Scientist: The target is a tautomerase enzyme from Gammaproteobacteria: MPTLNVSCAPLQPLQRKRLALAFTRQLKALGAETAHCMVFFNPLPQDCVFSAGMPMPIADRDGTPAQFHVRITLSAARDRLAHQALAEGLHACLRRHYPNAFLYLQFEPILPEHVFFSAGAPLINAAHPQGNTDS

The starting nanobody, numbered sequentially along its chain, is: QVQLVESGGGMVQPGGSLRLSCAASGFTDETPVMSWVRRAPGKGPEWVSVITLTGGTSSYADSVEGRFTISRDNAKNTLYLQMNSLKPEDTALYYCARYLVLSPNKDDYWGQGTQVTVSS

Computed backbone of the complex, before any changes:
């Protein structure tokens, strides 16, 4: 069920694929059902992040992301241990390729009954799944 | 394939100490959350302790807090349980396991266990 929204300087397709796979493997290693895990990359234009009223660089001179802002939707039922474990795992994934980048990571609680999806079949509520996405 | 091998069990008198080890292999490039679970004679599994990837969080069952210390050496893929001030009620088969914090089934995979016996 976790959904990751990653905002950073634009990445090349291979870089996005590499990170998405690493994040997904970490989620699976923590027990998530990966069929319901999505990773979104939101490329940031220059001068779209401000701190203390000043623009923060989104990338180094060579285009390497200088910062990552990650919003993670996660079931409200998850506890402090789950938050810590996931934050540590995602941080490790990012540090492997971007050791100098700033990371801001926050969890956004959500209820499964508020999540709906469809894959060309009847609409499915995440609290009561009965679809082919589980197979 | 994932393998977990516990060692360090044995017989000890009340008040004694033991250090359990768990050698882990077969994990991919992810380092999981790890736990210790024990099963006393005639009882079901009891969670003992858990530790996150970096050790940023560790926690213990009330019955062992203050006496047991969980730790890990990620370079050696090894998990430890230092057990001090042992009591007869700590007698059990001790297993290490992956702790699936995001799953309904918290303990995913177990080793074969190592026996700890505390008797006078």
């Amino acid at each position: 069920m976790p959904t990751l929204n990653v905002s950073c300087a634009p990445l090349q397709p291979l870089q996005r694929k590499r990170l998405a796979l690493a994040f997904t493997r970490q989620l699976k290693a923590l027990g998530a059902e990966t069929a319901h895990c999505m990773v979104f990359f939101n490329p940031l234009p220059q001068d779209c992040v401000f701190s203390a009223g000043m623009p923060m660089p989104i990338a180094d001179r060579d285009g390497t992301p200088a910062q990552f802002h990650v919003r993670i939707t996660l079931s409200a039922a998850r506890d402090r241990l789950a938050h810590q474990a996931l934050a540590e795992g995602l941080h490790a994934c990012l540090r492997r390729h971007y050791p100098n980048a700033f990371l801001y990571l926050q969890f956004e609680p959500i209820l499964p009954e508020h999540v709906f999806f469809s894959a060309g079949a009847p609409l499915i509520n995440a609290a009561h799944p009965q679809g082919n996405t589980d197979s | 394939q994932v393998q977990l091998v516990e060692s360090g069990g044995g017989m000890v008198q009340p008040g004694g100490s033991l250090r359990l080890s768990c050698a882990a292999s077969g994990f991919t490039d992810e380092t999981p959350v790890m736990s210790w679970v024990r099963r006393a004679p005639g009882k079901g599994p009891e969670w003992v302790s858990v530790i996150t990837l970096t050790g940023g969080t560790s926690s213990y069952a009330d019955s062992v807090e203050g006496r047991f210390t969980i730790s890990r050496d990620n370079a050696k893929n090894t998990l430890y349980l230092q057990m001090n001030s042992l009591k007869p009620e700590d007698t059990a088969l001790y297993y290490c396991a992956r702790y699936l914090v995001l799953s309904p089934n918290k303990d995913d995979y177990w080793g074969q266990g190592t026996q700890v016996t505390v008797s006078s």

All structures and binding effects here are inferred by computation, not observed.

What do the binder replacements E30Q in CDR1 and L102Q in CDR3 do together?

Colleague: Computed binding goes down sharply, so the starting design remains the parent. Its Glu30 rests against target Arg25 and Ala29, while its Leu102 nestles among target Leu30, Gly31, Ala32 and Arg78. The candidate has no reliable placement. A polar amide may suit leucine's niche poorly, but either replacement could be responsible.

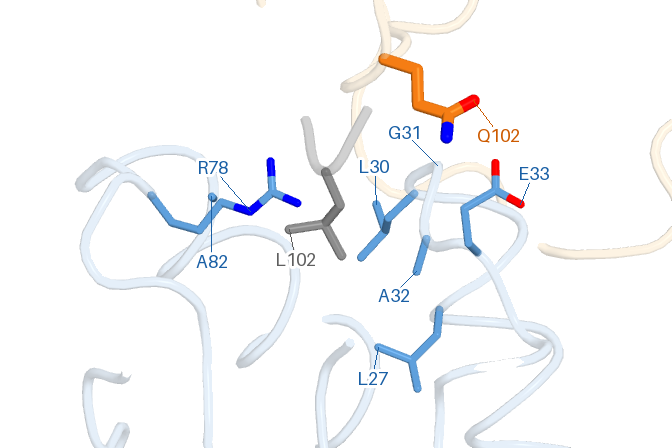
L102Q on the parent's pose, with the old side chain gray, the new one orange, and target residues including Leu30, Ala32 and Arg78 blue. Dashes in these pictures mark polar contacts in a single prediction; the text follows the consensus of the predictions, so the two can differ.

Scientist: What about L53V in CDR2 with V101I in CDR3?

Colleague: This candidate is far less likely to bind, by the model, and the parent stays. Binder Leu53 touches target Glu88, and Val101 fits against target Leu30, Leu81 and Ala82. Both also form hydrogen bonds through their backbones. The new contacts are uncertain, but since both replacements stay hydrophobic, shape probably matters at one or both sites.

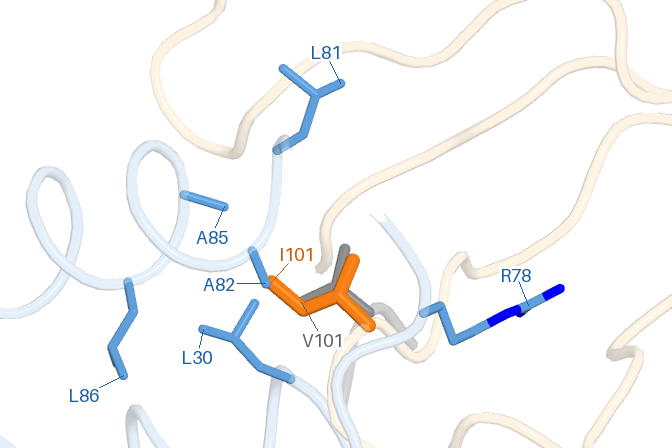
V101I beside target Leu30, Leu81, Ala82 and Ala85.

Scientist: And G55A alone, in CDR2?

Colleague: Computed binding falls steeply, so glycine stays. Binder Gly55 only grazes target Glu88, yet with alanine the model cannot settle on a complex. Glycine may permit a turn that aims the neighboring backbone at that glutamate.

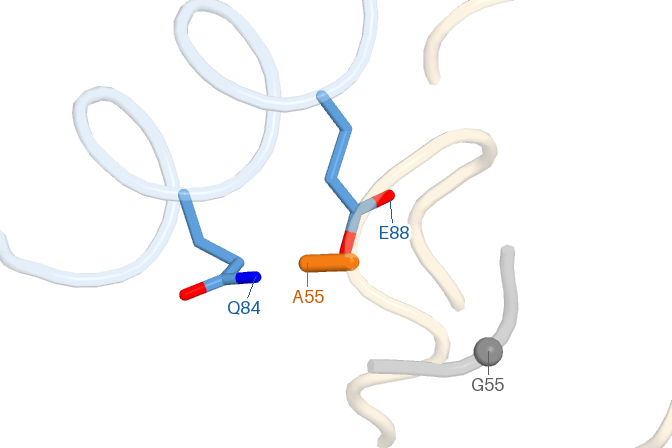
G55A on the parent's pose, near target Gln84 and Glu88.

Scientist: How does T57L, in the same loop, fare?

Colleague: Computed binding goes up, and this candidate becomes the parent. Binder Thr57 lies against target Leu81 and Gln84, whereas leucine meets Arg80 and Gln84. The longer, nonpolar side chain may better cover the hydrocarbon portions of those helix residues.

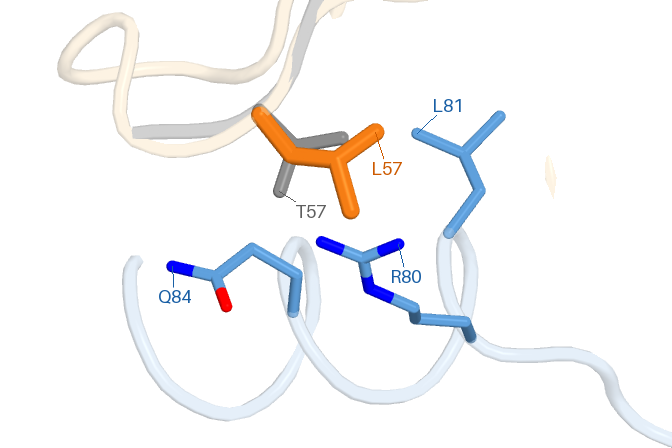
T57L with target Arg80, Leu81 and Gln84.

Scientist: What happens with T54N, also in CDR2?

Colleague: Predicted binding is about level, and the parent keeps Thr54. That threonine hydrogen-bonds to target Glu88 through both backbone and side chain. Asparagine retains the backbone bond and the packing, which suggests the hydroxyl's bond is dispensable.

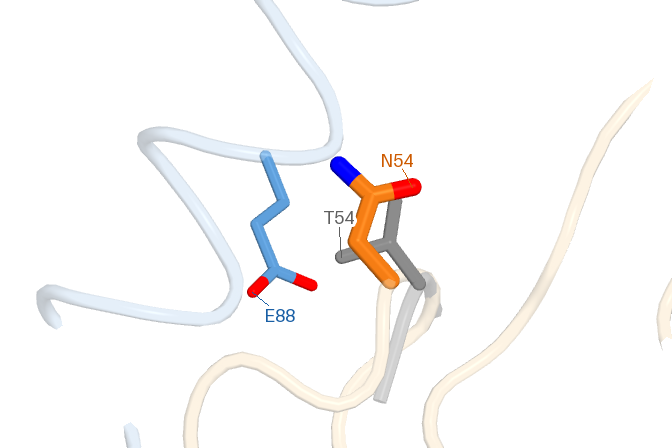
T54N next to target Glu88.

Scientist: Suppose D29F in CDR1 comes with L57Y in CDR2.

Colleague: By the model, that candidate is more likely to bind, and both replacements carry forward. Binder Tyr57 keeps leucine's contacts with target Arg80 and Gln84 and adds Leu81. Binder Phe29 gives up aspartate's salt bridge to target Arg25 and finds no lasting partner, but a backbone hydrogen bond appears from binder Thr31 to target Gln26. This pair alone cannot show which replacement helps.

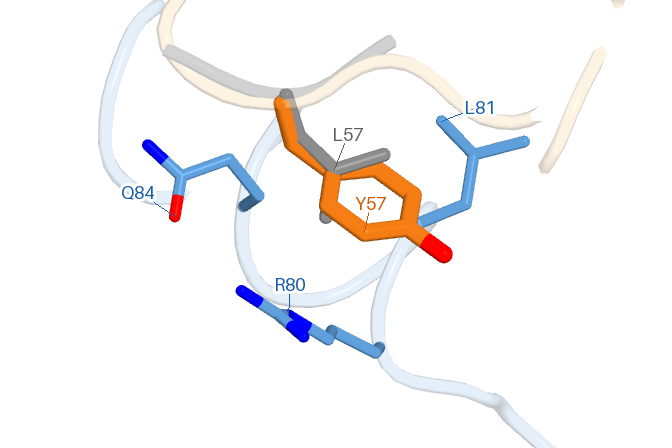
L57Y against target Arg80, Leu81 and Gln84.

Scientist: Then what does Y57L do, with Phe29 left in place?

Colleague: Computed binding hardly moves, so Tyr57 stays. Leucine loses target Leu81 but holds Arg80 and Gln84. That points to D29F as the main source of the preceding gain. Direct contacts don't explain why, though CDR1 may settle differently.

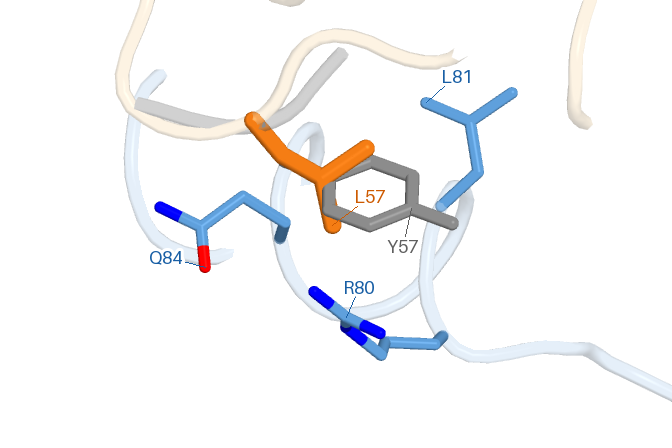
Y57L alongside target Arg80, Leu81 and Gln84.

Scientist: How about L102V and S103T in CDR3?

Colleague: The pair makes binding much less likely, by the model, and neither is kept. In the parent, Leu102 reaches target Leu86 as well as Leu30, Gly31, Ala32 and Arg78, and its backbone hydrogen-bonds to Leu30 and Arg78. Binder Ser103 touches target Gly31. No dependable arrangement emerges for the candidate. Both new side chains branch close to the backbone and might disturb it, and valine has less reach, but their effects aren't separated.

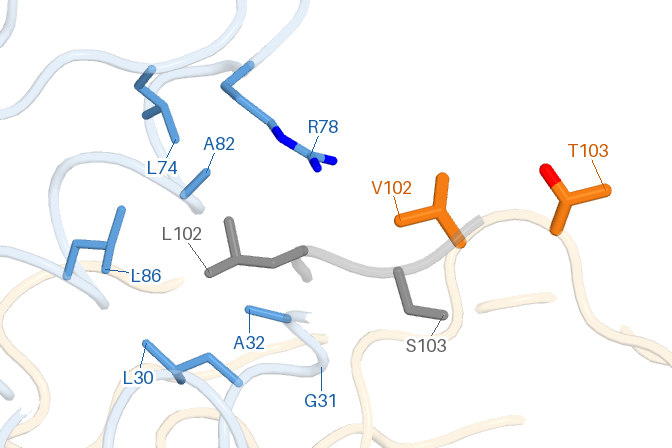
L102V and S103T on the parent's pose, with target Leu30, Gly31, Arg78 and Leu86.

Scientist: What does V101W do in that loop?

Colleague: It sends computed binding far down, and valine stays. Binder Val101 sits among target Leu30, Leu81 and Ala82, bonded backbone to backbone with Leu30. Tryptophan is probably too large for that space, though its contacts can't be assigned with confidence.

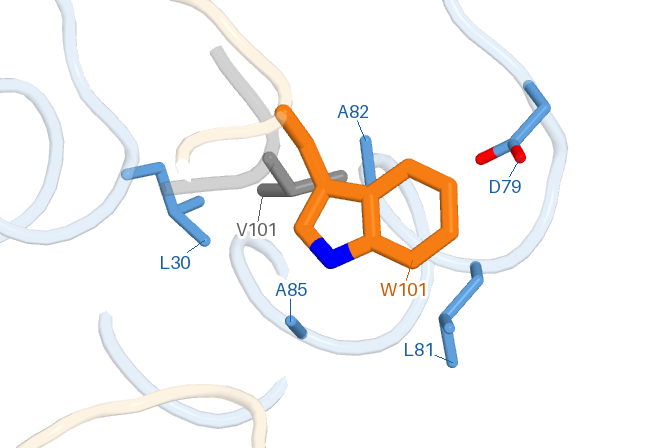
V101W among target Leu30, Leu81, Ala82 and Ala85.

Scientist: Back in CDR2, what comes of Y57A?

Colleague: A large drop in computed binding, so the parent is unchanged. Tyrosine spans target Arg80, Leu81 and Gln84, while alanine reaches only Gln84. Binder Thr52 picks up target Leu81 without making up the loss. With leucine ahead of threonine and level with tyrosine, the position seems to need a sizable nonpolar surface extending to Arg80, aromatic or not.

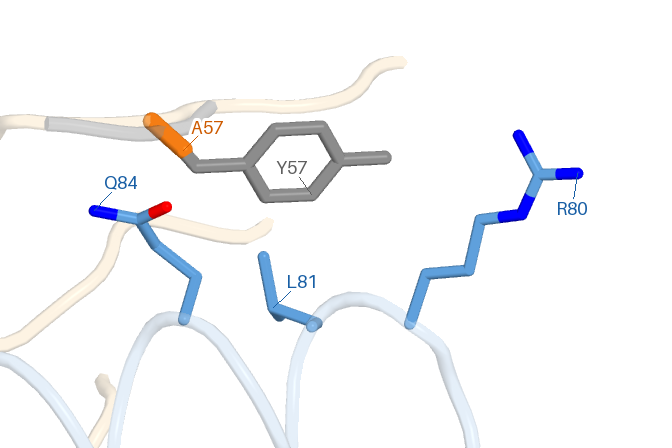
Y57A facing target Arg80, Leu81 and Gln84.

Scientist: And T52N with L53W, both in CDR2?

Colleague: The model makes this candidate far less likely to bind, so it is set aside. Binder Thr52 lies against target Gln84 and Ala85 and hydrogen-bonds to Glu88. Binder Leu53 touches that same alanine and offers its backbone to the glutamate. The candidate's binding geometry is unresolved. Asparagine might misplace the hydrogen bond, or tryptophan might crowd the helix.

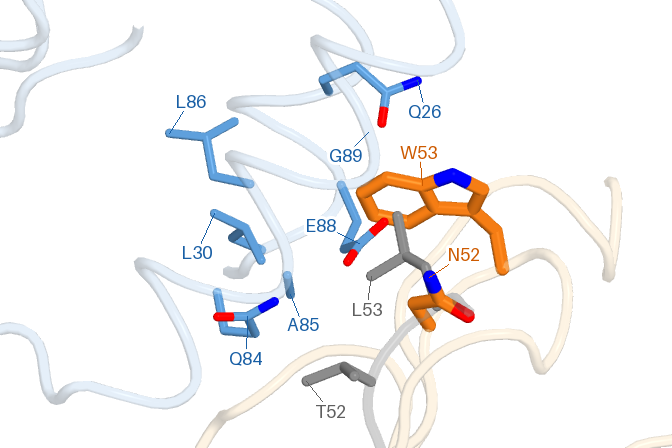
T52N and L53W near target Gln84, Ala85 and Glu88.

Scientist: What is the effect of V33W in CDR1?

Colleague: Computed binding goes down heavily, and the parent keeps Val33. That valine touches target Leu81, a compact hydrophobic pairing. With tryptophan there is no trustworthy fit, perhaps because its rings hold the surfaces apart.

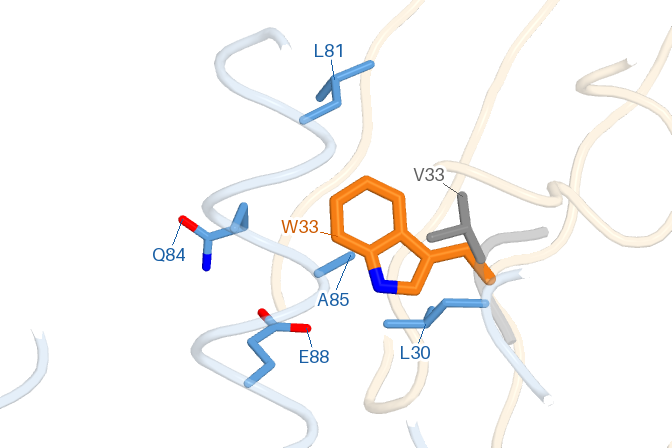
V33W with target Leu30, Leu81 and Ala85.

Scientist: What if V33N is paired with S103Y in CDR3?

Colleague: Binding is again much less likely, by the model, and neither replacement carries forward. The parent's Val33 and Ser103 meet target Leu81 and Gly31 respectively, but the candidate can't be placed reliably. A polar amide beside leucine or a large ring against the target's loop could each be costly.

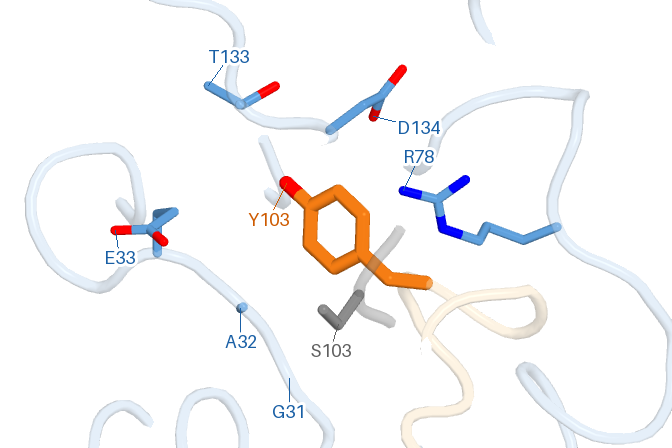
S103Y near target Gly31, Ala32, Glu33 and Arg78.

Scientist: How does P32R in CDR1 turn out?

Colleague: Computed binding rises, making this the parent. Binder Pro32 only skims target Ala29 and Leu30. Arginine rests against Ala29 and hydrogen-bonds to its backbone, near the end of a helix. The gain may come from that closer contact, or from lifting proline's constraint on the loop.

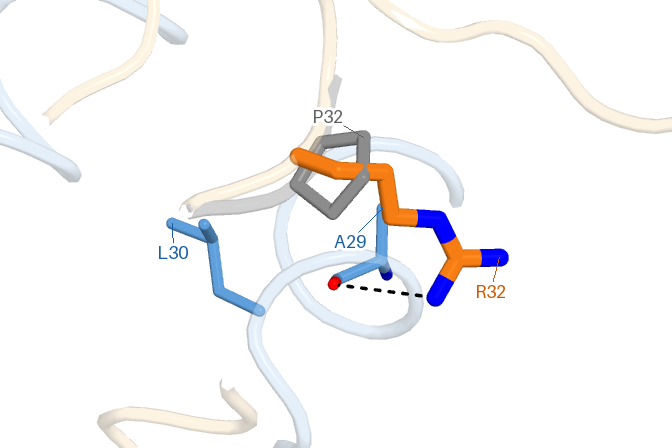
P32R beside target Ala29 and Leu30.

Scientist: And R32Y at the same position?

Colleague: It is about as likely to bind, by the model, so Arg32 stays. Tyrosine keeps the contact with target Ala29 but lacks the hydrogen bond. Packing or the removal of proline therefore seems a better explanation for arginine's gain than its charge or that bond.

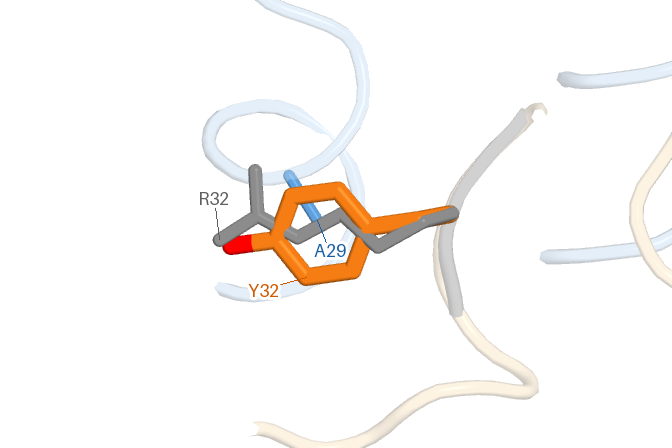
R32Y next to target Ala29.

Scientist: Which design is best overall?

Colleague: The one carrying D29F, P32R and T57Y. It is far more likely to bind than the start, by the model, and its interface is predicted with confidence. Its sequence is: QVQLVESGGGMVQPGGSLRLSCAASGFTFETRVMSWVRRAPGKGPEWVSVITLTGGYSSYADSVEGRFTISRDNAKNTLYLQMNSLKPEDTALYYCARYLVLSPNKDDYWGQGTQVTVSS

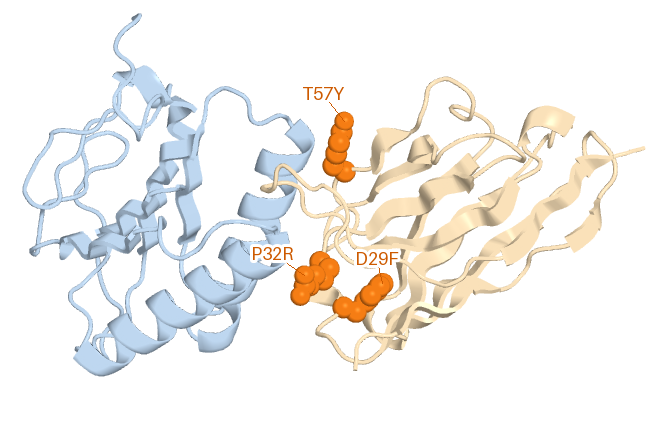
The whole final complex, with the target pale blue, the binder pale orange, and side chains that differ from the start as orange spheres.

Scientist: So what does this target want from a binder?

Colleague: The predictions favor closely fitted aliphatic side chains in CDR3, with Val101 and Leu102 pairing their backbones with target Leu30 and packing toward Leu81, Ala82 and Leu86. In CDR2, they favor hydrogen bonds to target Glu88 from binder Thr52 and the backbones of Leu53, Thr54 and Gly56, with Gly55 preserved. Binder position 54 also accepts asparagine, and position 57 does best with leucine or tyrosine across target Arg80 and Gln84. In CDR1, they favor arginine or tyrosine at 32 against target Ala29, valine at 33, and probably phenylalanine over aspartate at 29.

They argue against alanine at binder positions 55 and 57, and tryptophan at 33 and 101. Replacements at binder positions 30, 52, 53, 102 and 103 also call for caution, though their predicted losses come only from paired changes.